# Side-chain changes in a nanobody designed against Dictyostelium mgp4

Target, GTPase activating protein homolog 4 (mgp4) of Dictyostelium discoideum: IPIEEIMFKQKSKFPNLDIPYILVLLVNLIKKLDNGMGMKTEGIFRIPGHTSEVNALKKLINEQGEYQFPPDLYSIHPIASLLKLWLREMPQPLIPNYVYDKSLECQSIEEFIVFFKFLPASNQKIITYLAGFLNELVQPDNVVTSKMNLDNVAMVFAPSFLRCDSQDMILANVDREKTLVKLIIEGYLKLS

Starting nanobody (VHH): EVQLVESGGGLVQPGGSLRLSCAASGFTFSDYAMGWFRQAPGQEREFVAFITWSGGSTDYSDSAKGRFTISRDNAKNTVYLQMNSLKPEDTGVYFCAASRDYYTESGFYDYWGQGTQVTVSS

Folding the sequences together gives this model.
Amino acid sequence: IPIEEIMFKQKSKFPNLDIPYILVLLVNLIKKLDNGMGMKTEGIFRIPGHTSEVNALKKLINEQGEYQFPPDLYSIHPIASLLKLWLREMPQPLIPNYVYDKSLECQSIEEFIVFFKFLPASNQKIITYLAGFLNELVQPDNVVTSKMNLDNVAMVFAPSFLRCDSQDMILANVDREKTLVKLIIEGYLKLS
Amino acid sequence: EVQLVESGGGLVQPGGSLRLSCAASGFTFSDYAMGWFRQAPGQEREFVAFITWSGGSTDYSDSAKGRFTISRDNAKNTVYLQMNSLKPEDTGVYFCAASRDYYTESGFYDYWGQGTQVTVSS
């Protein structure tokens, strides 16, 4: 369902939350699990969670809401996989298609900000939240163990931020999409 | 031009085995996750298996688990599906697909082969 509808439906329960609660839930679980060491998990966001576990987790969230996770029973990989999947399944990408080509022309975070400020407020807040999380994820203290540096994270998250609508441009844009996501992660403080 | 070309399909008796191959060209194969899907007449495409970029991780649908094995050879730009203990319900057209991430949803895959027919019948 669209971001705006999600935000409308959650307002009564989470009136002060300006992004979808599922994102906060999944990010917080990643940070809390494994005795607070979740972001240091080797291959996080690269190694898939087992499909049965991802599907079970998705079903549980859809049926019972956000409080049904016993934190010690789930591994990091299904939660990380679901975070990427949830973003991929949105009706429109986080970076809307009408700015796709222009966003790929950016060589700096400042150039991105020029049009970012005109995106829907929800998109701005979600992009900023995720960029902050991903910036934390790629800090050296985490990367030494996770082996997931900025390049790795940007590559695996590109499909979660952007969607190429042109079949013949998918290959041409792979590295450009990665570069844009790196800019966003590195420059996230300037997004707010 | 991206191409994915499946081969190895055919007619086989229940309990038999087949090995499907998918030769890829036109893209950097090691940058893509690969999947196998199948489609029986009158049905939507069904997830069978995926394999990550390096081949380090795999997963399977419930119907394939324990009987099928996905593998890849990045030096030969080829992904494989070894199918053992075949059953009549495995009959269908098998497609290989490529995506920048691993998915069970067919709609998220960027490139598709033409498919190869697998028929399991006595």

The site comprises a target loop, Phe45 to His50, and neighbouring helices. The binder's CDR2 covers Arg46, Pro48 and Thr51, while CDR1 rests against Leu171. CDR3 stretches from the loop across Lys84, Arg88 and Glu89 to Ile170 and Glu177.

Every structure and binding outcome here is computed, and none is measured. Numbering is sequential along each chain and follows no antibody scheme. Each step modifies the running best, initially the starting nanobody.

## Step 1: Phe50→Leu + Ser106→Gly + Gly107→Asp

Binder Phe50 lies against target Pro48, while Ser106 and Gly107 in CDR3 make no lasting contact. The mutations push predicted binding downward and are dropped. Leu50 only grazes Pro48, suggesting that leucine covers the proline less well than an aromatic ring, although its effect is not isolated.

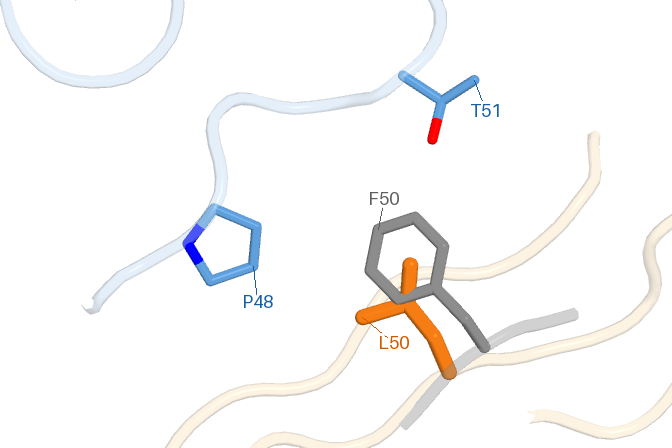
Phe50→Leu near target Pro48 and Thr51, with the old side chain gray, the new one orange and target residues blue. The close-ups each come from a single predicted structure, whose polar contacts are dashed; some don't hold up in repeat predictions, and the text doesn't count them.

## Step 2: Gly26→Ala + Tyr102→Gln + Phe108→Tyr + Asp110→Leu

Binder Gly26 grazes target Leu171, and Tyr102 touches Ile47 and Pro48 while hydrogen-bonding to Ser81 and Lys84. Binder Phe108 meets Leu85, Arg88 and Glu89, and Asp110 meets Gln167 and Ile170. Given these mutations, the variant is expected to fall far short of the running best in binding. No reliable binding geometry emerges, perhaps because several CDR3 contacts are disturbed at once.

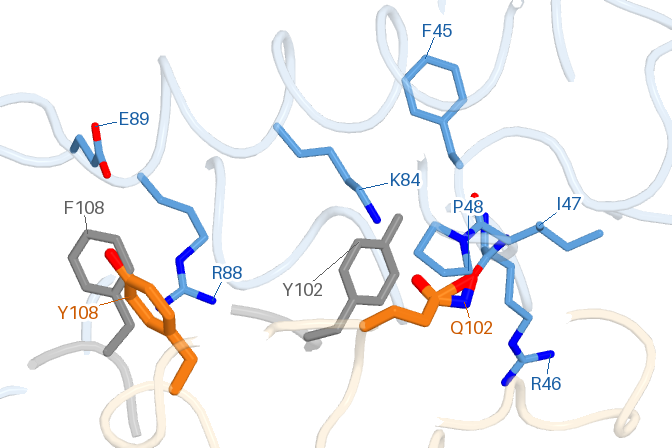
Tyr102→Gln + Phe108→Tyr with target Ile47, Pro48, Lys84, Arg88 and Glu89.

## Step 3: Thr52→Ser + Ser106→Gly + Gly107→Asp

Of these binder residues, only Thr52 steadily touches the target, at Pro48. The prediction is reduced binding. Ser52 scarcely reaches the proline and binder Tyr32 loses Leu171, although binder Tyr103 gains a hydrogen bond to Arg88. Threonine's methyl group may help enclose Pro48.

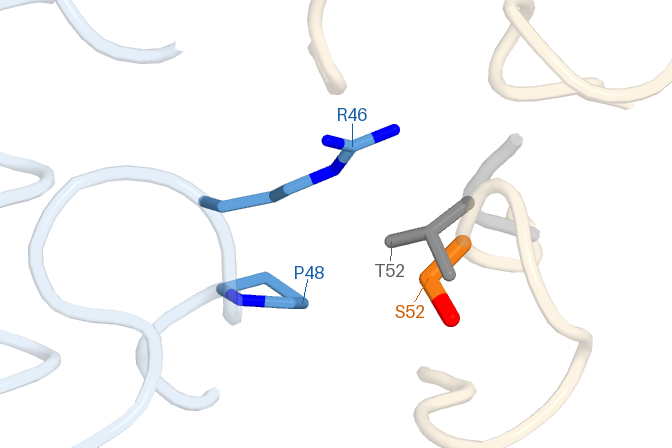
Thr52→Ser with target Arg46 and Pro48.

## Step 4: Ala33→Ser + Ser54→Asp + Gly55→Ser + Ser106→Gly + Gly107→Asp

These binder positions span all three CDRs, and none holds a stable contact. The variant shows a computed gain in affinity and becomes the running best, with all five mutations retained. Only Asp54 adds a contact, a salt bridge to target Arg46, which is a plausible but unisolated cause. Gly106 and Asp107 are tolerated here, casting further suspicion on Leu50 and Ser52 in the earlier losses.

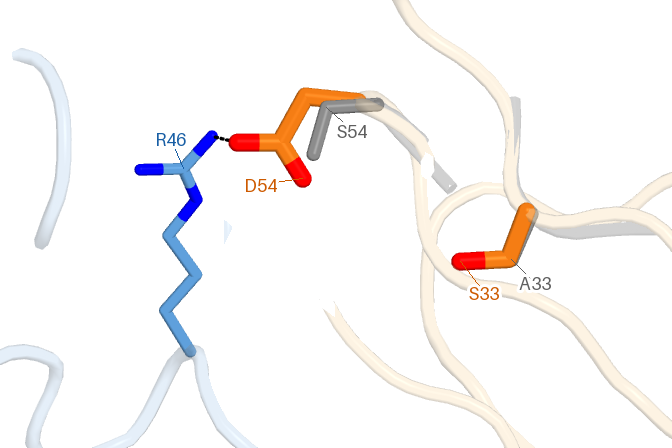
Ser54→Asp + Ala33→Ser with target Arg46.

## Step 5: Ser33→Ala + Ser57→Glu + Thr104→Met

Binder Ser57 touches target Pro48, Thr104 touches target Thr51, and Ser33 has no regular partner. Following these mutations, the target is predicted to be bound worse than by the running best. Met104 extends to target Val54 and Asn55, and Glu57 pairs with Arg46, but binder Asp54 loses its bridge. The added contacts may not repay that loss or the cost of ordering a flexible methionine.

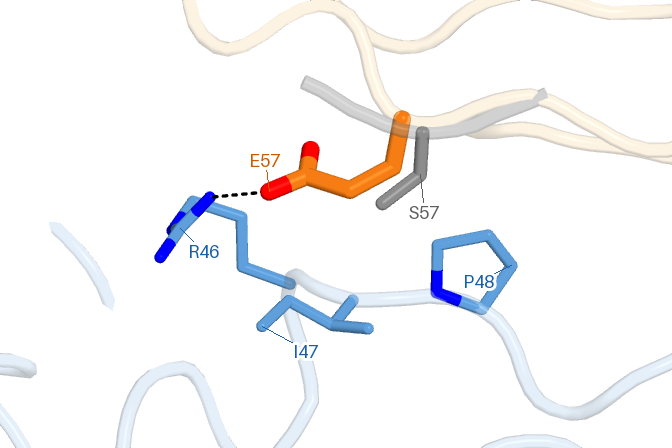
Ser57→Glu with target Arg46, Ile47 and Pro48.

## Step 6: Tyr32→Trp

Binder Tyr32, in CDR1, leans on target Leu171. The mutation leaves predicted binding essentially where it was and is not kept. Trp32 meets the same leucine, so either aromatic ring seems adequate for this hydrophobic patch.

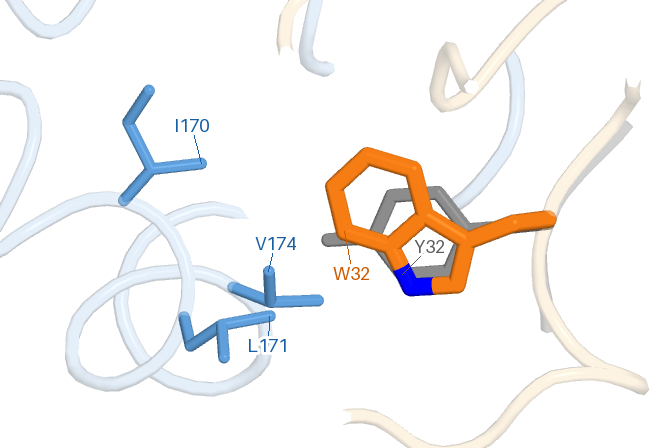
Tyr32→Trp with target Ile170, Leu171 and Val174.

## Step 7: Ser33→Ala + Ser55→Arg + Ser57→Glu

Among these binder serines, only Ser57 has a steady partner, target Pro48. Given the mutations, the variant is expected to roughly equal the running best in binding, and is set aside. Glu57 touches Ile47 and Pro48 and forms a salt bridge with Arg46, while Arg55 brings positive charge against that same arginine. Attraction and repulsion may cancel.

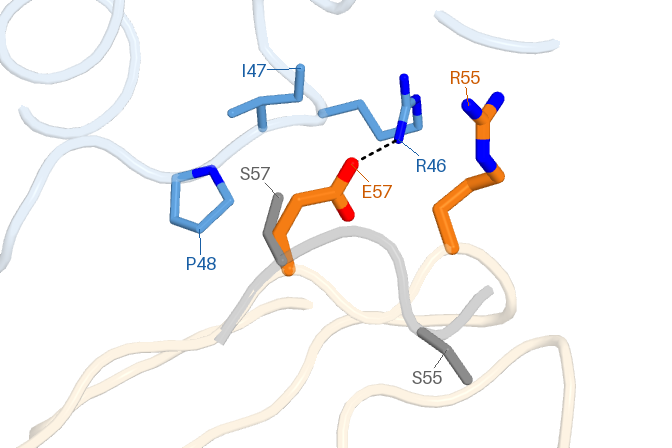
Ser57→Glu + Ser55→Arg with target Arg46, Ile47 and Pro48.

## Step 8: Phe50→Tyr + Ser55→Arg + Ser57→Glu

Binder Phe50 and Ser57 both contact target Pro48, while Ser55 is unengaged. The prediction is little change in binding, so the running best stands. Tyr50 preserves the proline contact, consistent with an aromatic preference. Glu57 pairs with target Arg46 and Arg55 with target Glu42, but Arg55 again sits near Arg46, possibly offsetting these attractions.

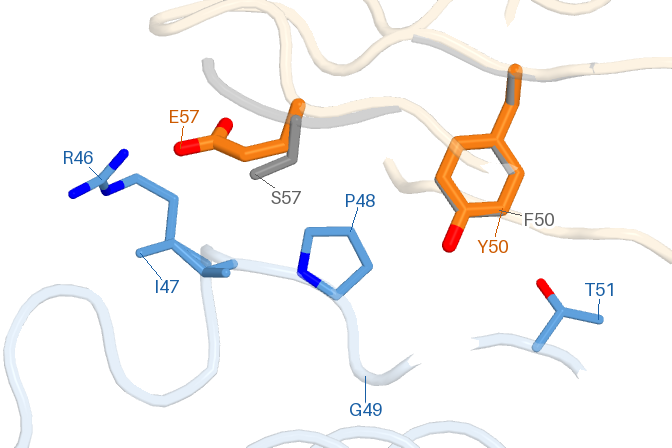
Ser57→Glu + Phe50→Tyr with target Arg46, Ile47, Pro48 and Thr51.

## Step 9: Ser33→Ala + Ser57→Glu + Glu105→Pro

Binder Ser57 rests on target Pro48, whereas Ser33 and Glu105 lack persistent contacts. The variant shows a probable loss in computed affinity. The binder shifts on the target, leaving Glu57 against Ile47 alone. Proline restricts the backbone and may reshape CDR3, though it is not tested separately.

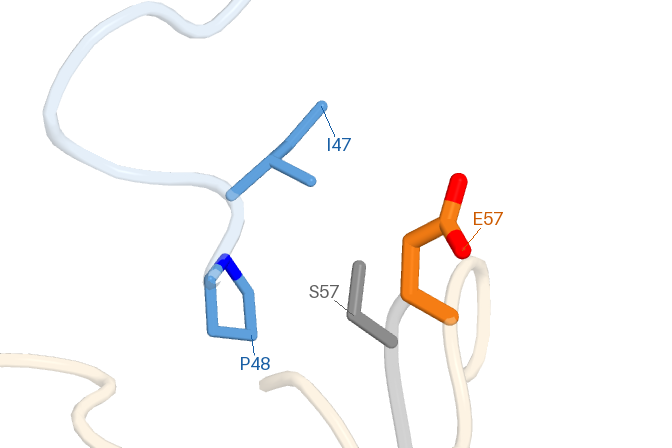
Ser57→Glu with target Ile47 and Pro48.

## Step 10: Tyr32→Trp + Ser55→Glu + Ser57→Glu

Binder Tyr32 contacts target Leu171, Ser57 contacts Pro48, and Ser55 has no fixed partner. Following these mutations, the target is predicted to be bound better than by the running best, and all three carry forward. The new residues gain no partners and binder Tyr111 loses Leu171, so contacts do not explain the result. A more acidic CDR2 might attract target Arg46 from a distance.

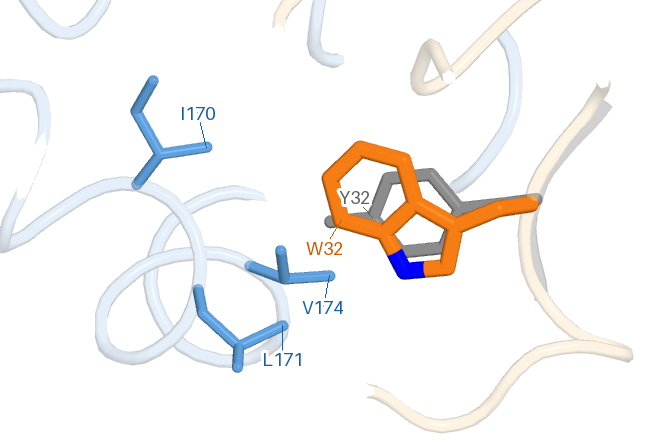
Tyr32→Trp beside target Ile170, Leu171 and Val174.

## Step 11: Trp32→Tyr + Ser33→Ala + Glu55→Ser

Binder Trp32 sits against target Leu171, while Ser33 and Glu55 touch nothing consistently. These reversions push modelled binding downward. Tyr32 still meets Leu171, and the contacts offer no explanation. Because Glu57 remains, it seems insufficient by itself to sustain the preceding gain.

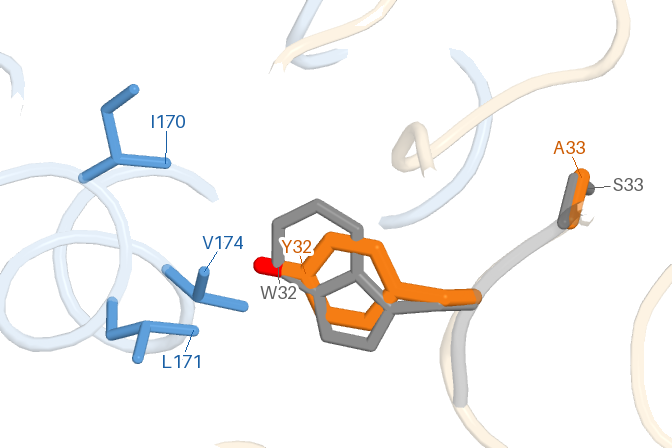
Trp32→Tyr + Ser33→Ala with target Ile170, Leu171 and Val174.

## Step 12: Tyr102→Ala

Binder Tyr102 nestles against target Pro48, Ser81 and Lys84, hydrogen-bonding to Ser81. Given this mutation, the variant is expected to bind far more weakly than the running best. Ala102 holds none of those contacts, and binder Trp53 loses Val156. The tyrosine's ring and hydroxyl appear to anchor CDR3 between the target's loop and helix.

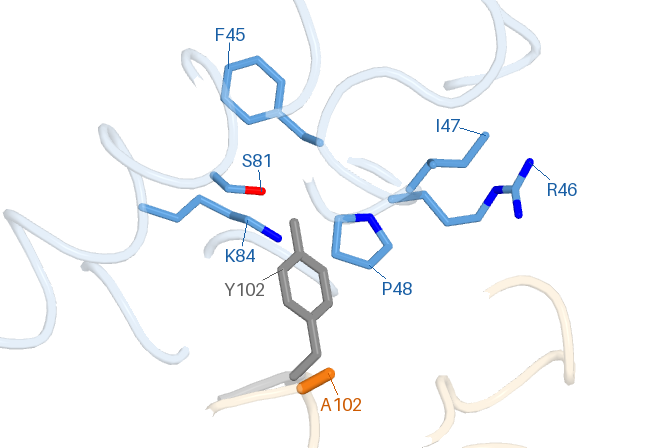
Tyr102→Ala with target Ile47, Pro48, Ser81 and Lys84.

## Step 13: Glu57→Asp + Glu105→Gln

Binder Glu57 touches target Pro48, and Glu105 has no stable partner. The prediction is slightly enhanced binding, and both mutations are kept. Asp57 contacts Ile47 as well as Pro48, binder Tyr102 also picks up Ile47, and Gln105 brushes Leu85 and Glu89. A closer fit at the loop or less repulsion from target Glu89 could account for the small gain.

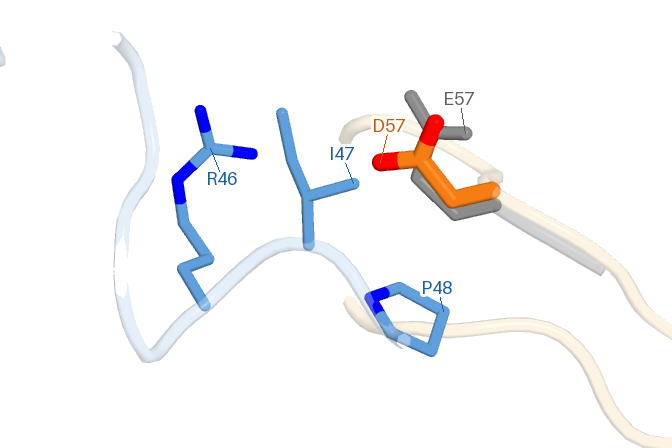
Glu57→Asp with target Arg46, Ile47 and Pro48.

## Step 14: Phe108→Glu

Binder Phe108 lies across target Arg88 and Glu89. The variant shows a large loss in predicted affinity. Glu108 forms a salt bridge with Arg88, but the ring's packing disappears, as does that of binder Tyr102 against Ser81 and Tyr103 against Arg88. These charged target side chains apparently offer their carbon stems as a packing surface, and an acid may also be repelled by Glu89.

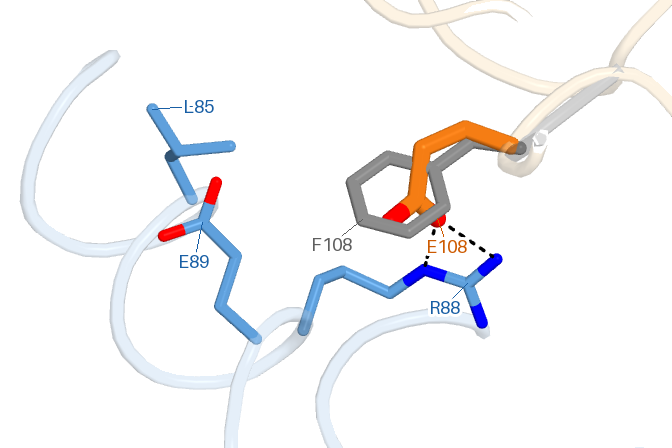
Phe108→Glu with target Leu85, Arg88 and Glu89.

## The final design

The overall best comes from step 13 and is predicted to bind far better than the starting nanobody, with a confidently modelled interface. It carries Tyr32→Trp + Ala33→Ser + Ser54→Asp + Gly55→Glu + Ser57→Asp + Glu105→Gln + Ser106→Gly + Gly107→Asp.

Final sequence: EVQLVESGGGLVQPGGSLRLSCAASGFTFSDWSMGWFRQAPGQEREFVAFITWDEGDTDYSDSAKGRFTISRDNAKNTVYLQMNSLKPEDTGVYFCAASRDYYTQGDFYDYWGQGTQVTVSS

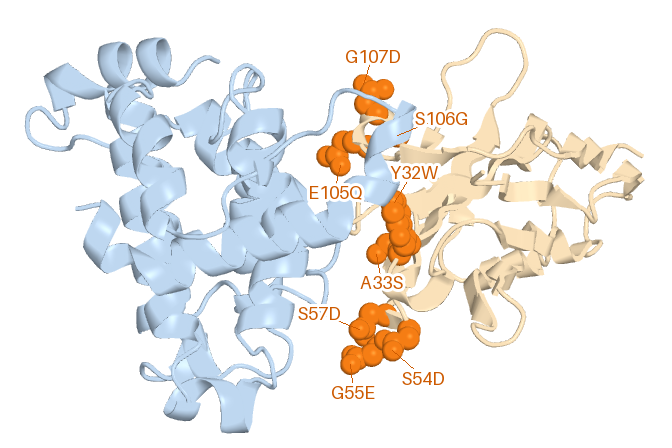
The final complex, with the target pale blue, the binder pale orange and side chains that differ from the start as orange spheres.

## What this target wants from a binder

The predictions most clearly favor two aromatic CDR3 anchors: Tyr102 between target Pro48, Ser81 and Lys84, and Phe108 over Arg88 and Glu89. Combined mutations also suggest an aromatic residue at binder position 50 and threonine at 52 to cover Pro48, with acids at 54, 55 and 57 near the Arg46 loop. Either tyrosine or tryptophan at 32 covers Leu171. Salt bridges from binder Arg100 to Glu177 and Asp101 to Lys84 appear in both the starting and final designs but are untested.

The predictions disfavor shrinking the side chains that cover Pro48 at 50, 52 and 102, trading the ring at 108 for an acid and, less certainly, placing methionine at 104 or proline at 105. They favor adjusting peripheral charge while the aromatic anchors stay intact.